Mutations in an antibody Fv modelled against a Streptomyces galactose oxidase early set domain-containing protein

Target sequence, possibly a single domain of the protein: MSGVPRAAQRYASTFQVATTTPGRVSKAVLVAPITSTHSVDTSQRRLELPIASRSGNNLVLRTPQSAKDAPPGFYMVFLLDDKGVPSTAQWVQLSPGA

Starting heavy and light variable domains: VH: QVQLQESGPGLVAPSQSLSITCTVSGFSRTNDAVNWVRQPPGKGLEWLGMIFYNGSTYYNSALKSRLSISKDNSKSQVFLKMNSLHTDDTARYYCARLYHFIMTYWGQGTTVTVSS VL: DIVLTQSPASLSASVGETVTITCRASGNVDFLLAWYQQKQGKSPQLLVYYGTKLKDGVPSRFSGSGSGTQYSLKINSLQPDDFGSYYCQHFGAPYTFGGGTKLEIK

Predicted starting complex, target first:
Amino acid sequence: MSGVPRAAQRYASTFQVATTTPGRVSKAVLVAPITSTHSVDTSQRRLELPIASRSGNNLVLRTPQSAKDAPPGFYMVFLLDDKGVPSTAQWVQLSPGA
Amino acid sequence: QVQLQESGPGLVAPSQSLSITCTVSGFSRTNDAVNWVRQPPGKGLEWLGMIFYNGSTYYNSALKSRLSISKDNSKSQVFLKMNSLHTDDTARYYCARLYHFIMTYWGQGTTVTVSS
Amino acid sequence: DIVLTQSPASLSASVGETVTITCRASGNVDFLLAWYQQKQGKSPQLLVYYGTKLKDGVPSRFSGSGSGTQYSLKINSLQPDDFGSYYCQHFGAPYTFGGGTKLEIK
């Protein structure tokens, strides 16, 4: 169902995000909605996720390497154009584990 | 066709606890995040917290010690509990659903008055 | 936490006028900002999301602009139905609302 969060994603891994305009996406960012207890450093509110590949109507994004970069929990993922304006927003749950 | 409806006690005495229920109908969207927002009379909007489908909760840091948000997925209900009420907690309380991370679907709100 | 400062706090204007309401953030919010309209006794209604995008069904005389820490909501050619309160909101850690702007008929 649209709007349903995807299954929890592991660190040091990849996941897909659907987009009708993968060529217009300049960057992808991970944003904690309210859970950053370490937000004394504002750079930790947003974390760029590398784009591993662009294929069809999808982007493959890399998750953070470890929980030190982004604590476990729910995050917003935004796909941004070259002016930084979001075009797609999706929930991602990061989970510790393997 | 997402609909939300709040149900609360109306009048509550100071130092008591407040309990409000948000009933979500339409697509049975129990796996989405639900937010609580309040508005004192004549004042602005204040975000209280949210609950995700798996039960994870996040709270306004100023109010966290007095708030509890929980849910019952089988009844499509989300609950707000606030302890140790003050007269300053008098407000209209809303629940709201996110769509693309924006509070797009709002209930009508329920007024809670904290008074002796 | 991000603090949102709306100005003006209140505004009187006539039907047909154009008004601009501003929202200044204490830190960079990068288009993670929405605008809501709230009429007396009603729930808030979304107008603009992601800083500049108009929600479907909202009249085109409403527009959002800005970037970084400075955002504005412009209402061209005010209609009687536009009077009420307006709130900006940041929807990234944490969710916070601006203090509101009350738009009254002159």

The site combines target strand residues V31, F74, M76, F78 and W91 with loops around P33, R46 and P86. Initially, CDR-H2 covers target F74, CDR-H3 lies against M76, F78 and W91, and CDR-L3 meets P33 and I34. Light F31 rests on target G84 through P86, and light D30 forms a salt bridge with target R46.

All structures and binding effects described here are computed, not measured. Numbering is sequential along each chain, and binder residues are marked heavy or light. Each mutant is made from, and compared with, the incumbent, the best design so far.

1. Heavy F101M with light F31V ranks worse, and the starting design stays. Heavy F101 lies against target M76, F78 and A89 through W91, while light F31 covers target G84 through P86. The mutant cannot be placed reliably, so its contacts are unknown and the loss cannot be assigned to either ring.

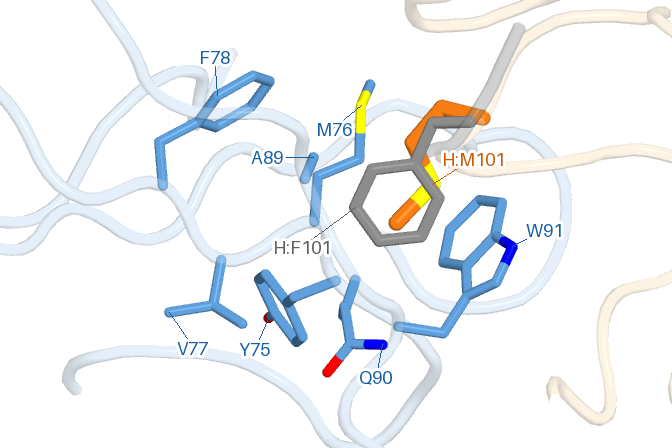
Heavy F101M near target M76, F78 and W91, with the old side chain gray, the new one orange and target residues blue. Dashes in these pictures mark polar contacts in a single prediction; the text counts only contacts that most of the models share.

2. Light G92A with light A93E is predicted to bind more weakly and is dropped. In the incumbent, light G92 only grazes the target and light A93 rests on target P33 and I34. A charged glutamate may suit that nonpolar patch poorly, but the mutant's pose is too uncertain to tell.

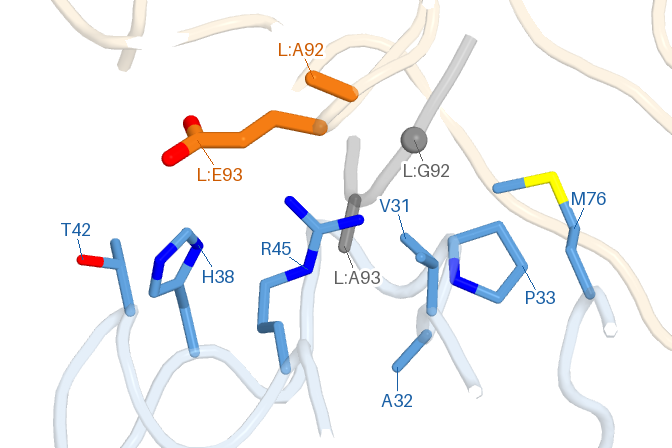
Light G92A and A93E near target V31, A32, P33 and R45.

3. Light G92L with light P94G ranks better and becomes the incumbent. The leucine makes only slight contact with target V31 and T42. Light 94 exchanges packing on target I34 for a main-chain hydrogen bond with target P33, plausibly because glycine has the amide hydrogen that proline lacks. Heavy N31 gains a bond to target W91, while light V29 and L32 lose contact with target R46. The two mutations share the credit.

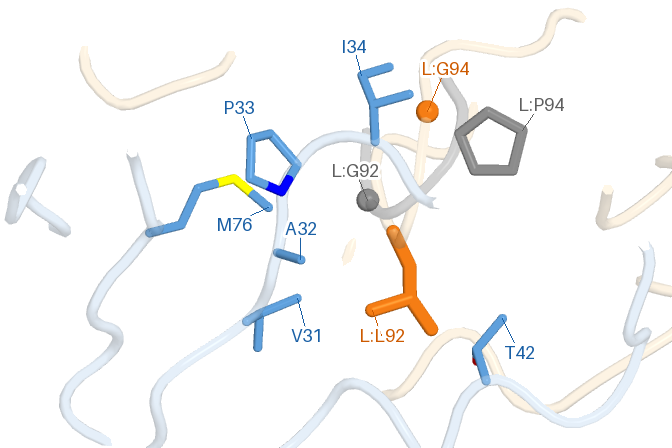
Light G92L and P94G with target V31, P33, I34 and T42.

4. Heavy T30W with heavy N31F ranks worse and is not kept. The tryptophan reaches target R6, F74 and W91, where threonine had no stable contact. The phenylalanine keeps the backbone bond to target W91 and packs there instead of on V4. However, heavy H100 loses its hydrogen bond to the target A89 backbone, suggesting that the added bulk disturbs the fit elsewhere.

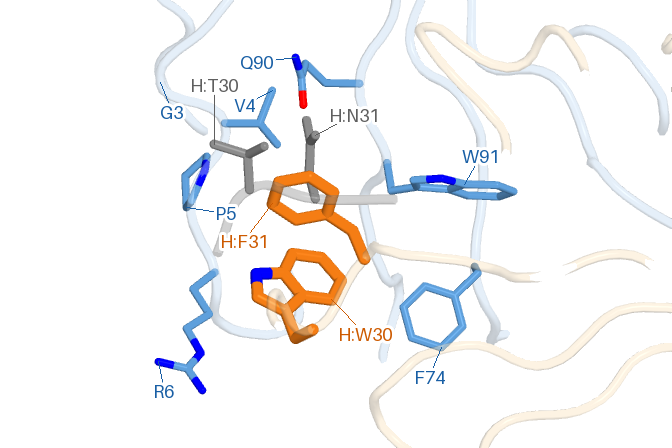
Heavy T30W and N31F with target V4, R6, F74 and W91.

5. Heavy R29W with light G94Y is predicted to bind more weakly, leaving mutant 3 in place. Neither residue at heavy 29 engages the target consistently. The tyrosine at light 94 merely brushes target I34 and T35, and the main-chain bond with P33 disappears. Heavy W47 and Y58 also lose target I34, so the ring may be crowding this loop.

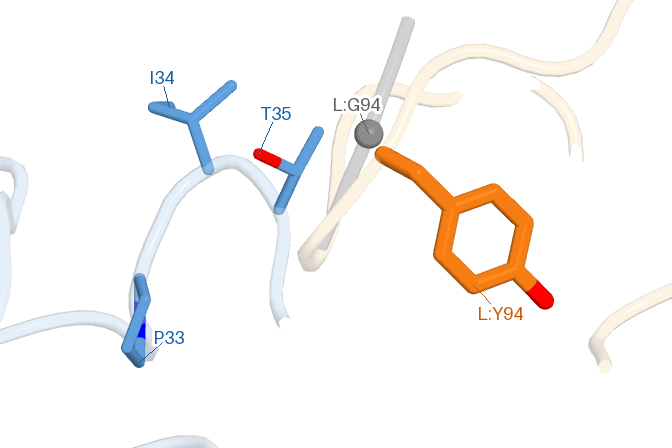
Light G94Y beside target P33, I34 and T35.

6. Heavy F101G ranks better and is carried forward. It gives up the ring's broad packing on target M76, F78 and A89 through W91, leaving only faint contact with M76 and W91. In exchange, heavy L98 settles on target W91, heavy N31 meets target F74, and heavy Y58 bonds to the F74 backbone, although other contacts lapse, including light F91 on target F78. Removing the ring probably lets the surrounding loops seat more favorably.

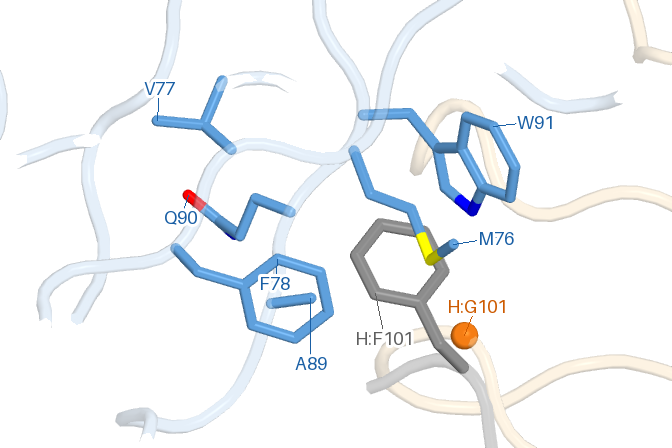
Heavy F101G facing target M76, F78, A89 and W91.

7. Heavy R29A with heavy G101R ranks far worse and is discarded. The arginine at heavy 101 lies on target M76 and A89 through W91 and bonds to the A89 backbone, while heavy H100 loses its own bond there. Heavy 29 also loses the backbone bond it has by now formed to target R6. A long, charged side chain may displace its neighbors on this largely nonpolar surface, though either mutation could contribute.

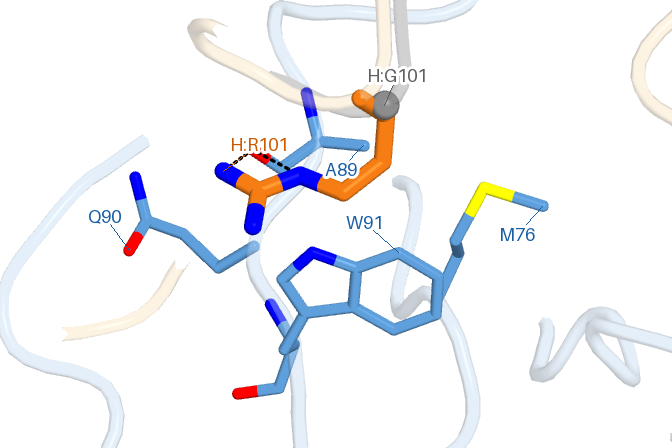
Heavy G101R with target M76, A89, Q90 and W91.

8. With heavy Y58N and light Y50H, predicted binding is far weaker, and mutant 6 remains the incumbent. Asparagine at heavy 58 keeps target I34 but loses P33 and the bond to the F74 backbone. Histidine at light 50 bonds to the backbone of target P86 and S87, but gives up F78, T88 and the A89 bond. Each tyrosine combines packing with a hydrogen bond at a reach that the shorter replacements apparently cannot match.

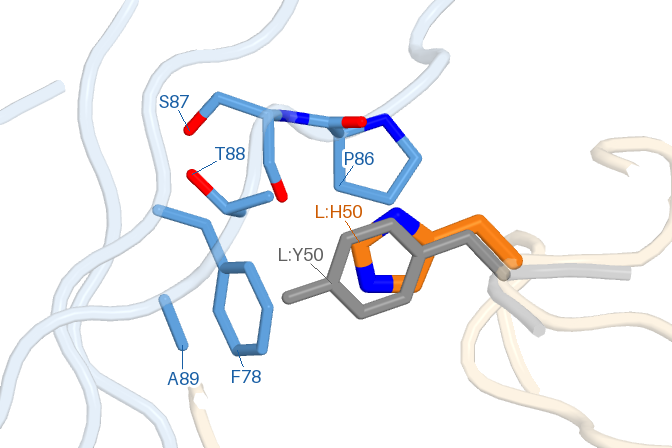
Light Y50H with target F78 and P86 through A89.

9. Heavy H100P ranks about the same, so the incumbent is retained. Histidine rests on target T88 and bonds to the A89 backbone, whereas proline packs against target M76 and A89 through W91. Heavy L98 gains a backbone bond to target W91, and light-chain contacts shift in both directions. The new contacts seem roughly to offset the lost ones.

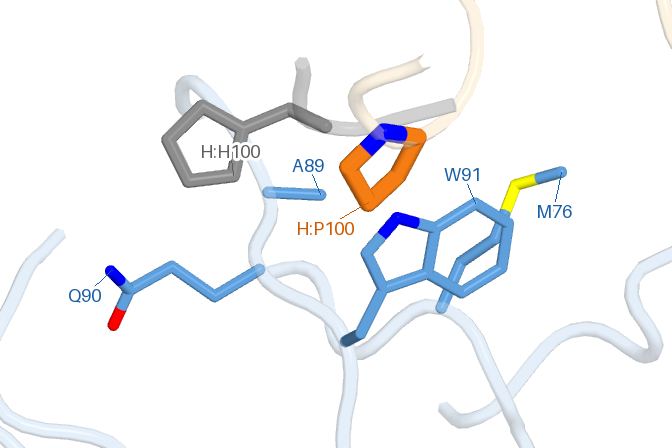
Heavy H100P near target M76, A89 and W91, with the old binder laid onto the new pose.

10. Heavy D32Y with heavy G101A ranks worse and is set aside. The aspartate's marginal contact with target W91 is lost, and the tyrosine finds no lasting partner. The alanine packs on target M76 and W91, and heavy Y53 replaces heavy N31 on target F74. These modest changes do not clearly explain the result.

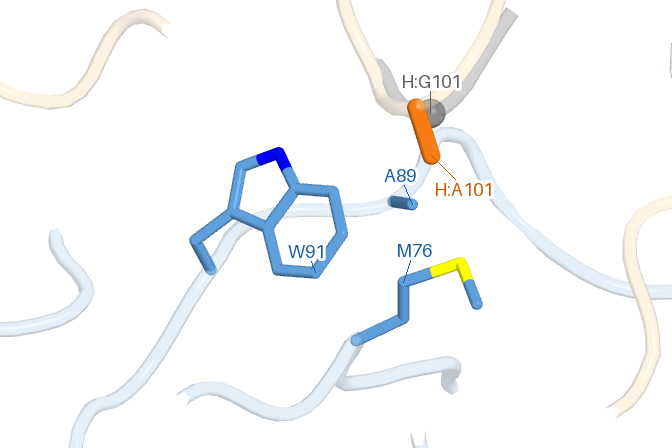
Heavy G101A with target M76, A89 and W91.

11. Heavy G101D with light K53Q is predicted to bind far more weakly and is rejected. The pair places a carboxylate at a position facing target M76 and W91 and removes the lysine that bonds to the target P86 backbone. Burying that charge could be costly, but no dependable pose emerges to support the idea.

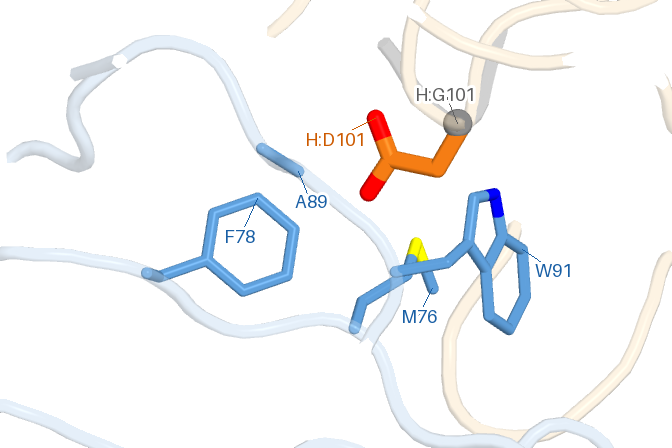
Heavy G101D near target M76, F78 and W91, with the mutant laid onto the earlier design's pose.

12. Heavy H100Q with heavy G101I also ranks far worse, and the incumbent stands. Glutamine loses target T88 and the A89 bond, only skimming target M1. Isoleucine covers target M76, F78, A89 and W91, much as the original phenylalanine did, while light L32 and F91 lose target V31 and M76, respectively. Hydrophobic bulk at heavy 101 again appears to compete with neighboring contacts, although its effect is not isolated here.

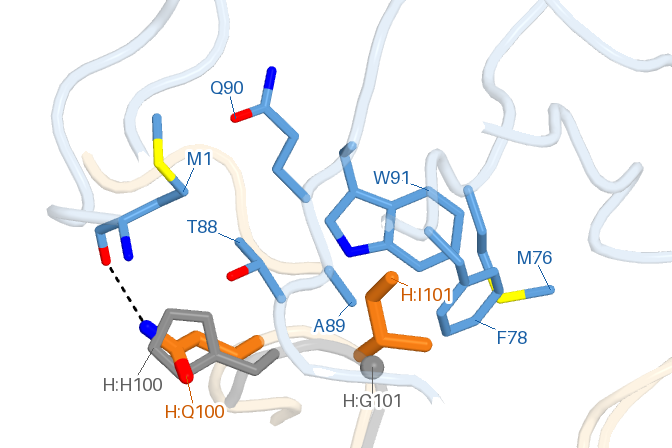
Heavy H100Q and G101I with target M1, M76, F78, A89 and W91.

13. Light Y50R alone ranks far worse and is not adopted. Arginine stays on target S87 and T88 but loses the tyrosine's packing on F78 and P86 and its bond to the A89 backbone. It bonds instead to the target P86 backbone, which light K53 releases. Since histidine in mutant 8 also lost target F78 and A89, spanning those two residues is probably what makes tyrosine valuable.

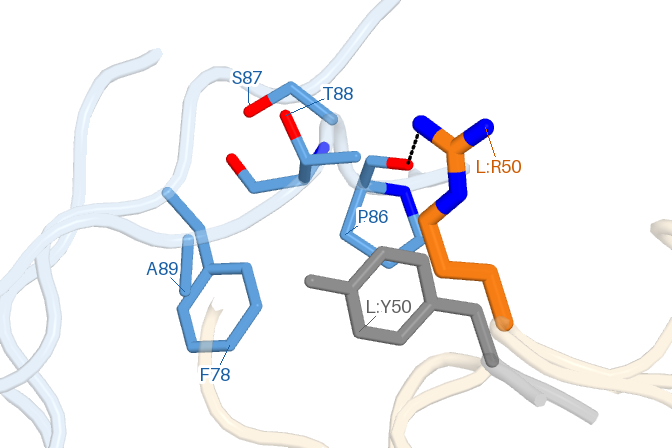
Light Y50R with target F78 and P86 through A89.

14. Heavy R29L is predicted to bind more weakly, so arginine stays. The backbone bond to target R6 is lost, and CDR-H1 and CDR-H2 contacts rearrange around target P33, I34 and F74. Leucine has the same main-chain atoms available, so the effect is probably indirect, perhaps through loop shape. The tryptophan and alanine mutants at this position also ranked worse, though each carried a second mutation.

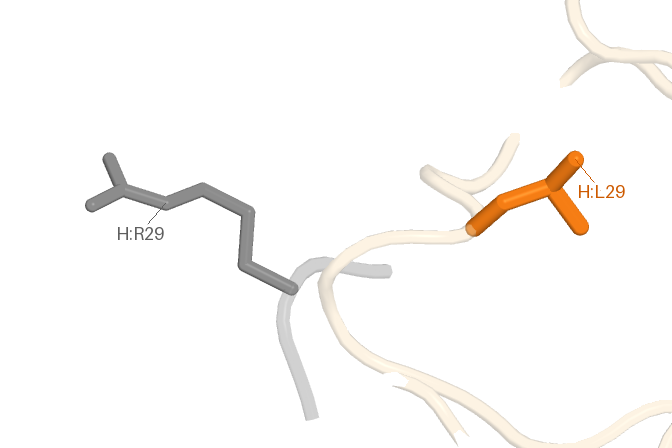
Heavy R29L, with the old binder laid onto the new pose and no target residue close enough to draw.

15. Light A93G with light Y95W ranks better and replaces the incumbent. Glycine keeps a main-chain bond with target T35 but gives up the alanine's other hydrogen bonding to A32 and T35 and its packing on R45. Where tyrosine had little contact with target M76 and W91, tryptophan packs on M76 and bonds to the P33 backbone. The indole, with its broad face and NH donor, plausibly drives the gain, but the mutations are not tested separately.

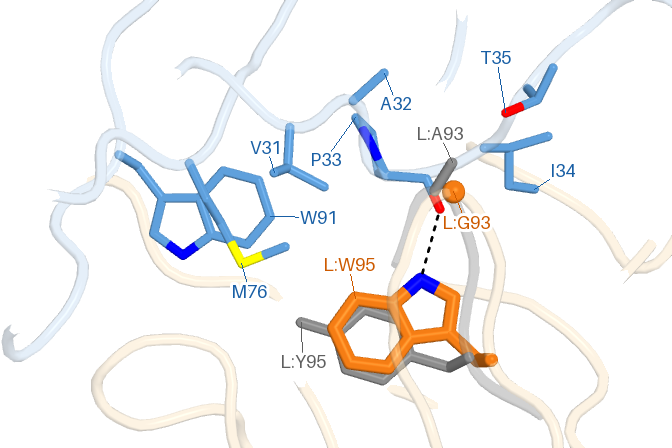
Light A93G and Y95W with target A32, P33, T35, M76 and W91.

16. Light W95T ranks worse, and mutant 15 is kept. Threonine holds no consistent contact, losing both target M76 and the bond to P33. Light F31 also shifts from target G84 and V85 toward F78 and L80. This single mutation supports a real role for the tryptophan in the model, with threonine presumably too short to substitute.

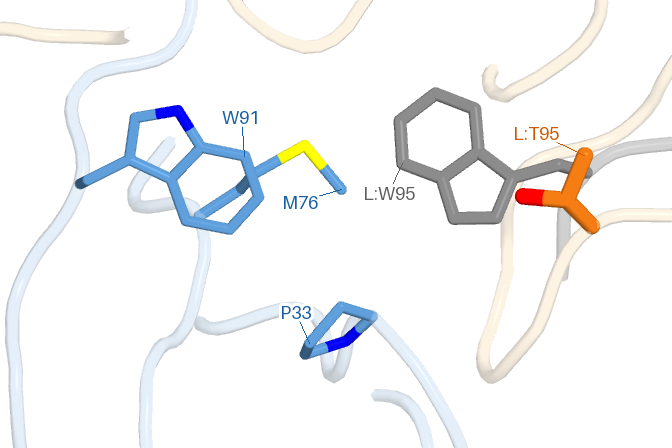
Light W95T with target P33, M76 and W91.

17. For heavy L98S with light L32G, predicted binding is far weaker, and the incumbent is unchanged. Heavy L98 packs on target W91, and light L32 on target V31 and F78. Shrinking both probably strips hydrophobic support from opposite sides of the site, but the mutant has no trustworthy pose and the two losses cannot be separated.

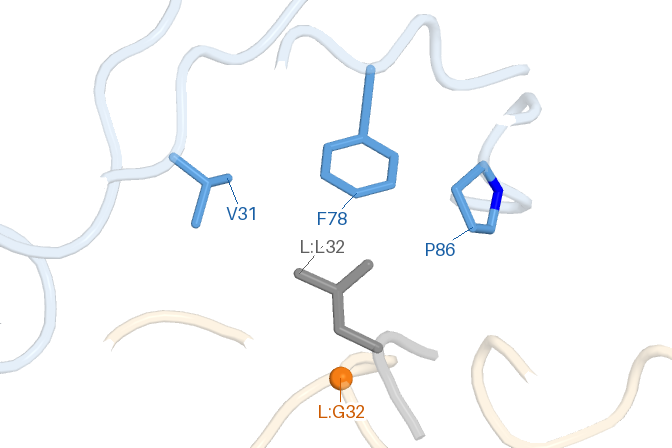
Light L32G near target V31, F78 and P86.

The best design overall is mutant 15, which carries heavy F101G and light G92L, A93G, P94G and Y95W. It ranks far better than the start, and its interface is predicted with confidence.

Final sequences: VH: QVQLQESGPGLVAPSQSLSITCTVSGFSRTNDAVNWVRQPPGKGLEWLGMIFYNGSTYYNSALKSRLSISKDNSKSQVFLKMNSLHTDDTARYYCARLYHGIMTYWGQGTTVTVSS VL: DIVLTQSPASLSASVGETVTITCRASGNVDFLLAWYQQKQGKSPQLLVYYGTKLKDGVPSRFSGSGSGTQYSLKINSLQPDDFGSYYCQHFLGGWTFGGGTKLEIK

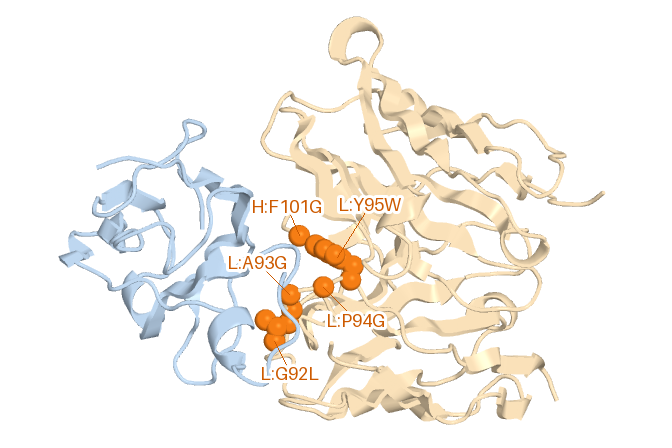
The final complex, with the target pale blue, the binder pale orange and side chains that differ from the start as orange spheres.

The predictions favor nonpolar cover over the target's strands: heavy F52 on target F74 and W91, heavy L98 on W91, and light L32 on V31 and F78. They also favor aromatic residues that both pack and donate a hydrogen bond to the target backbone. Light Y50 does so at target F78 and A89, and light W95 at M76 and P33, the two best supported by single mutations. Heavy Y58 acts similarly at target P33 and F74.

Along target P33 through T35, the preferred CDR-L3 has glycines at light 93 and 94 making main-chain bonds, beside light L92 on target V31, R45 and R46. At the rim, the model retains light F31 and K53 at target P86 and light D30 paired with target R46. Heavy 100 accepts histidine or proline, and heavy 29 does best as arginine.

The predictions argue against bulk or charge at heavy 101, where glycine fares best, although most alternatives were tested alongside another mutation. They also disfavor large rings at heavy 30 and 31 together, tyrosine at light 94, and replacing light Y50 or shortening light W95. On this target, extra contact at one position is a poor trade when it appears to unseat the neighboring loops.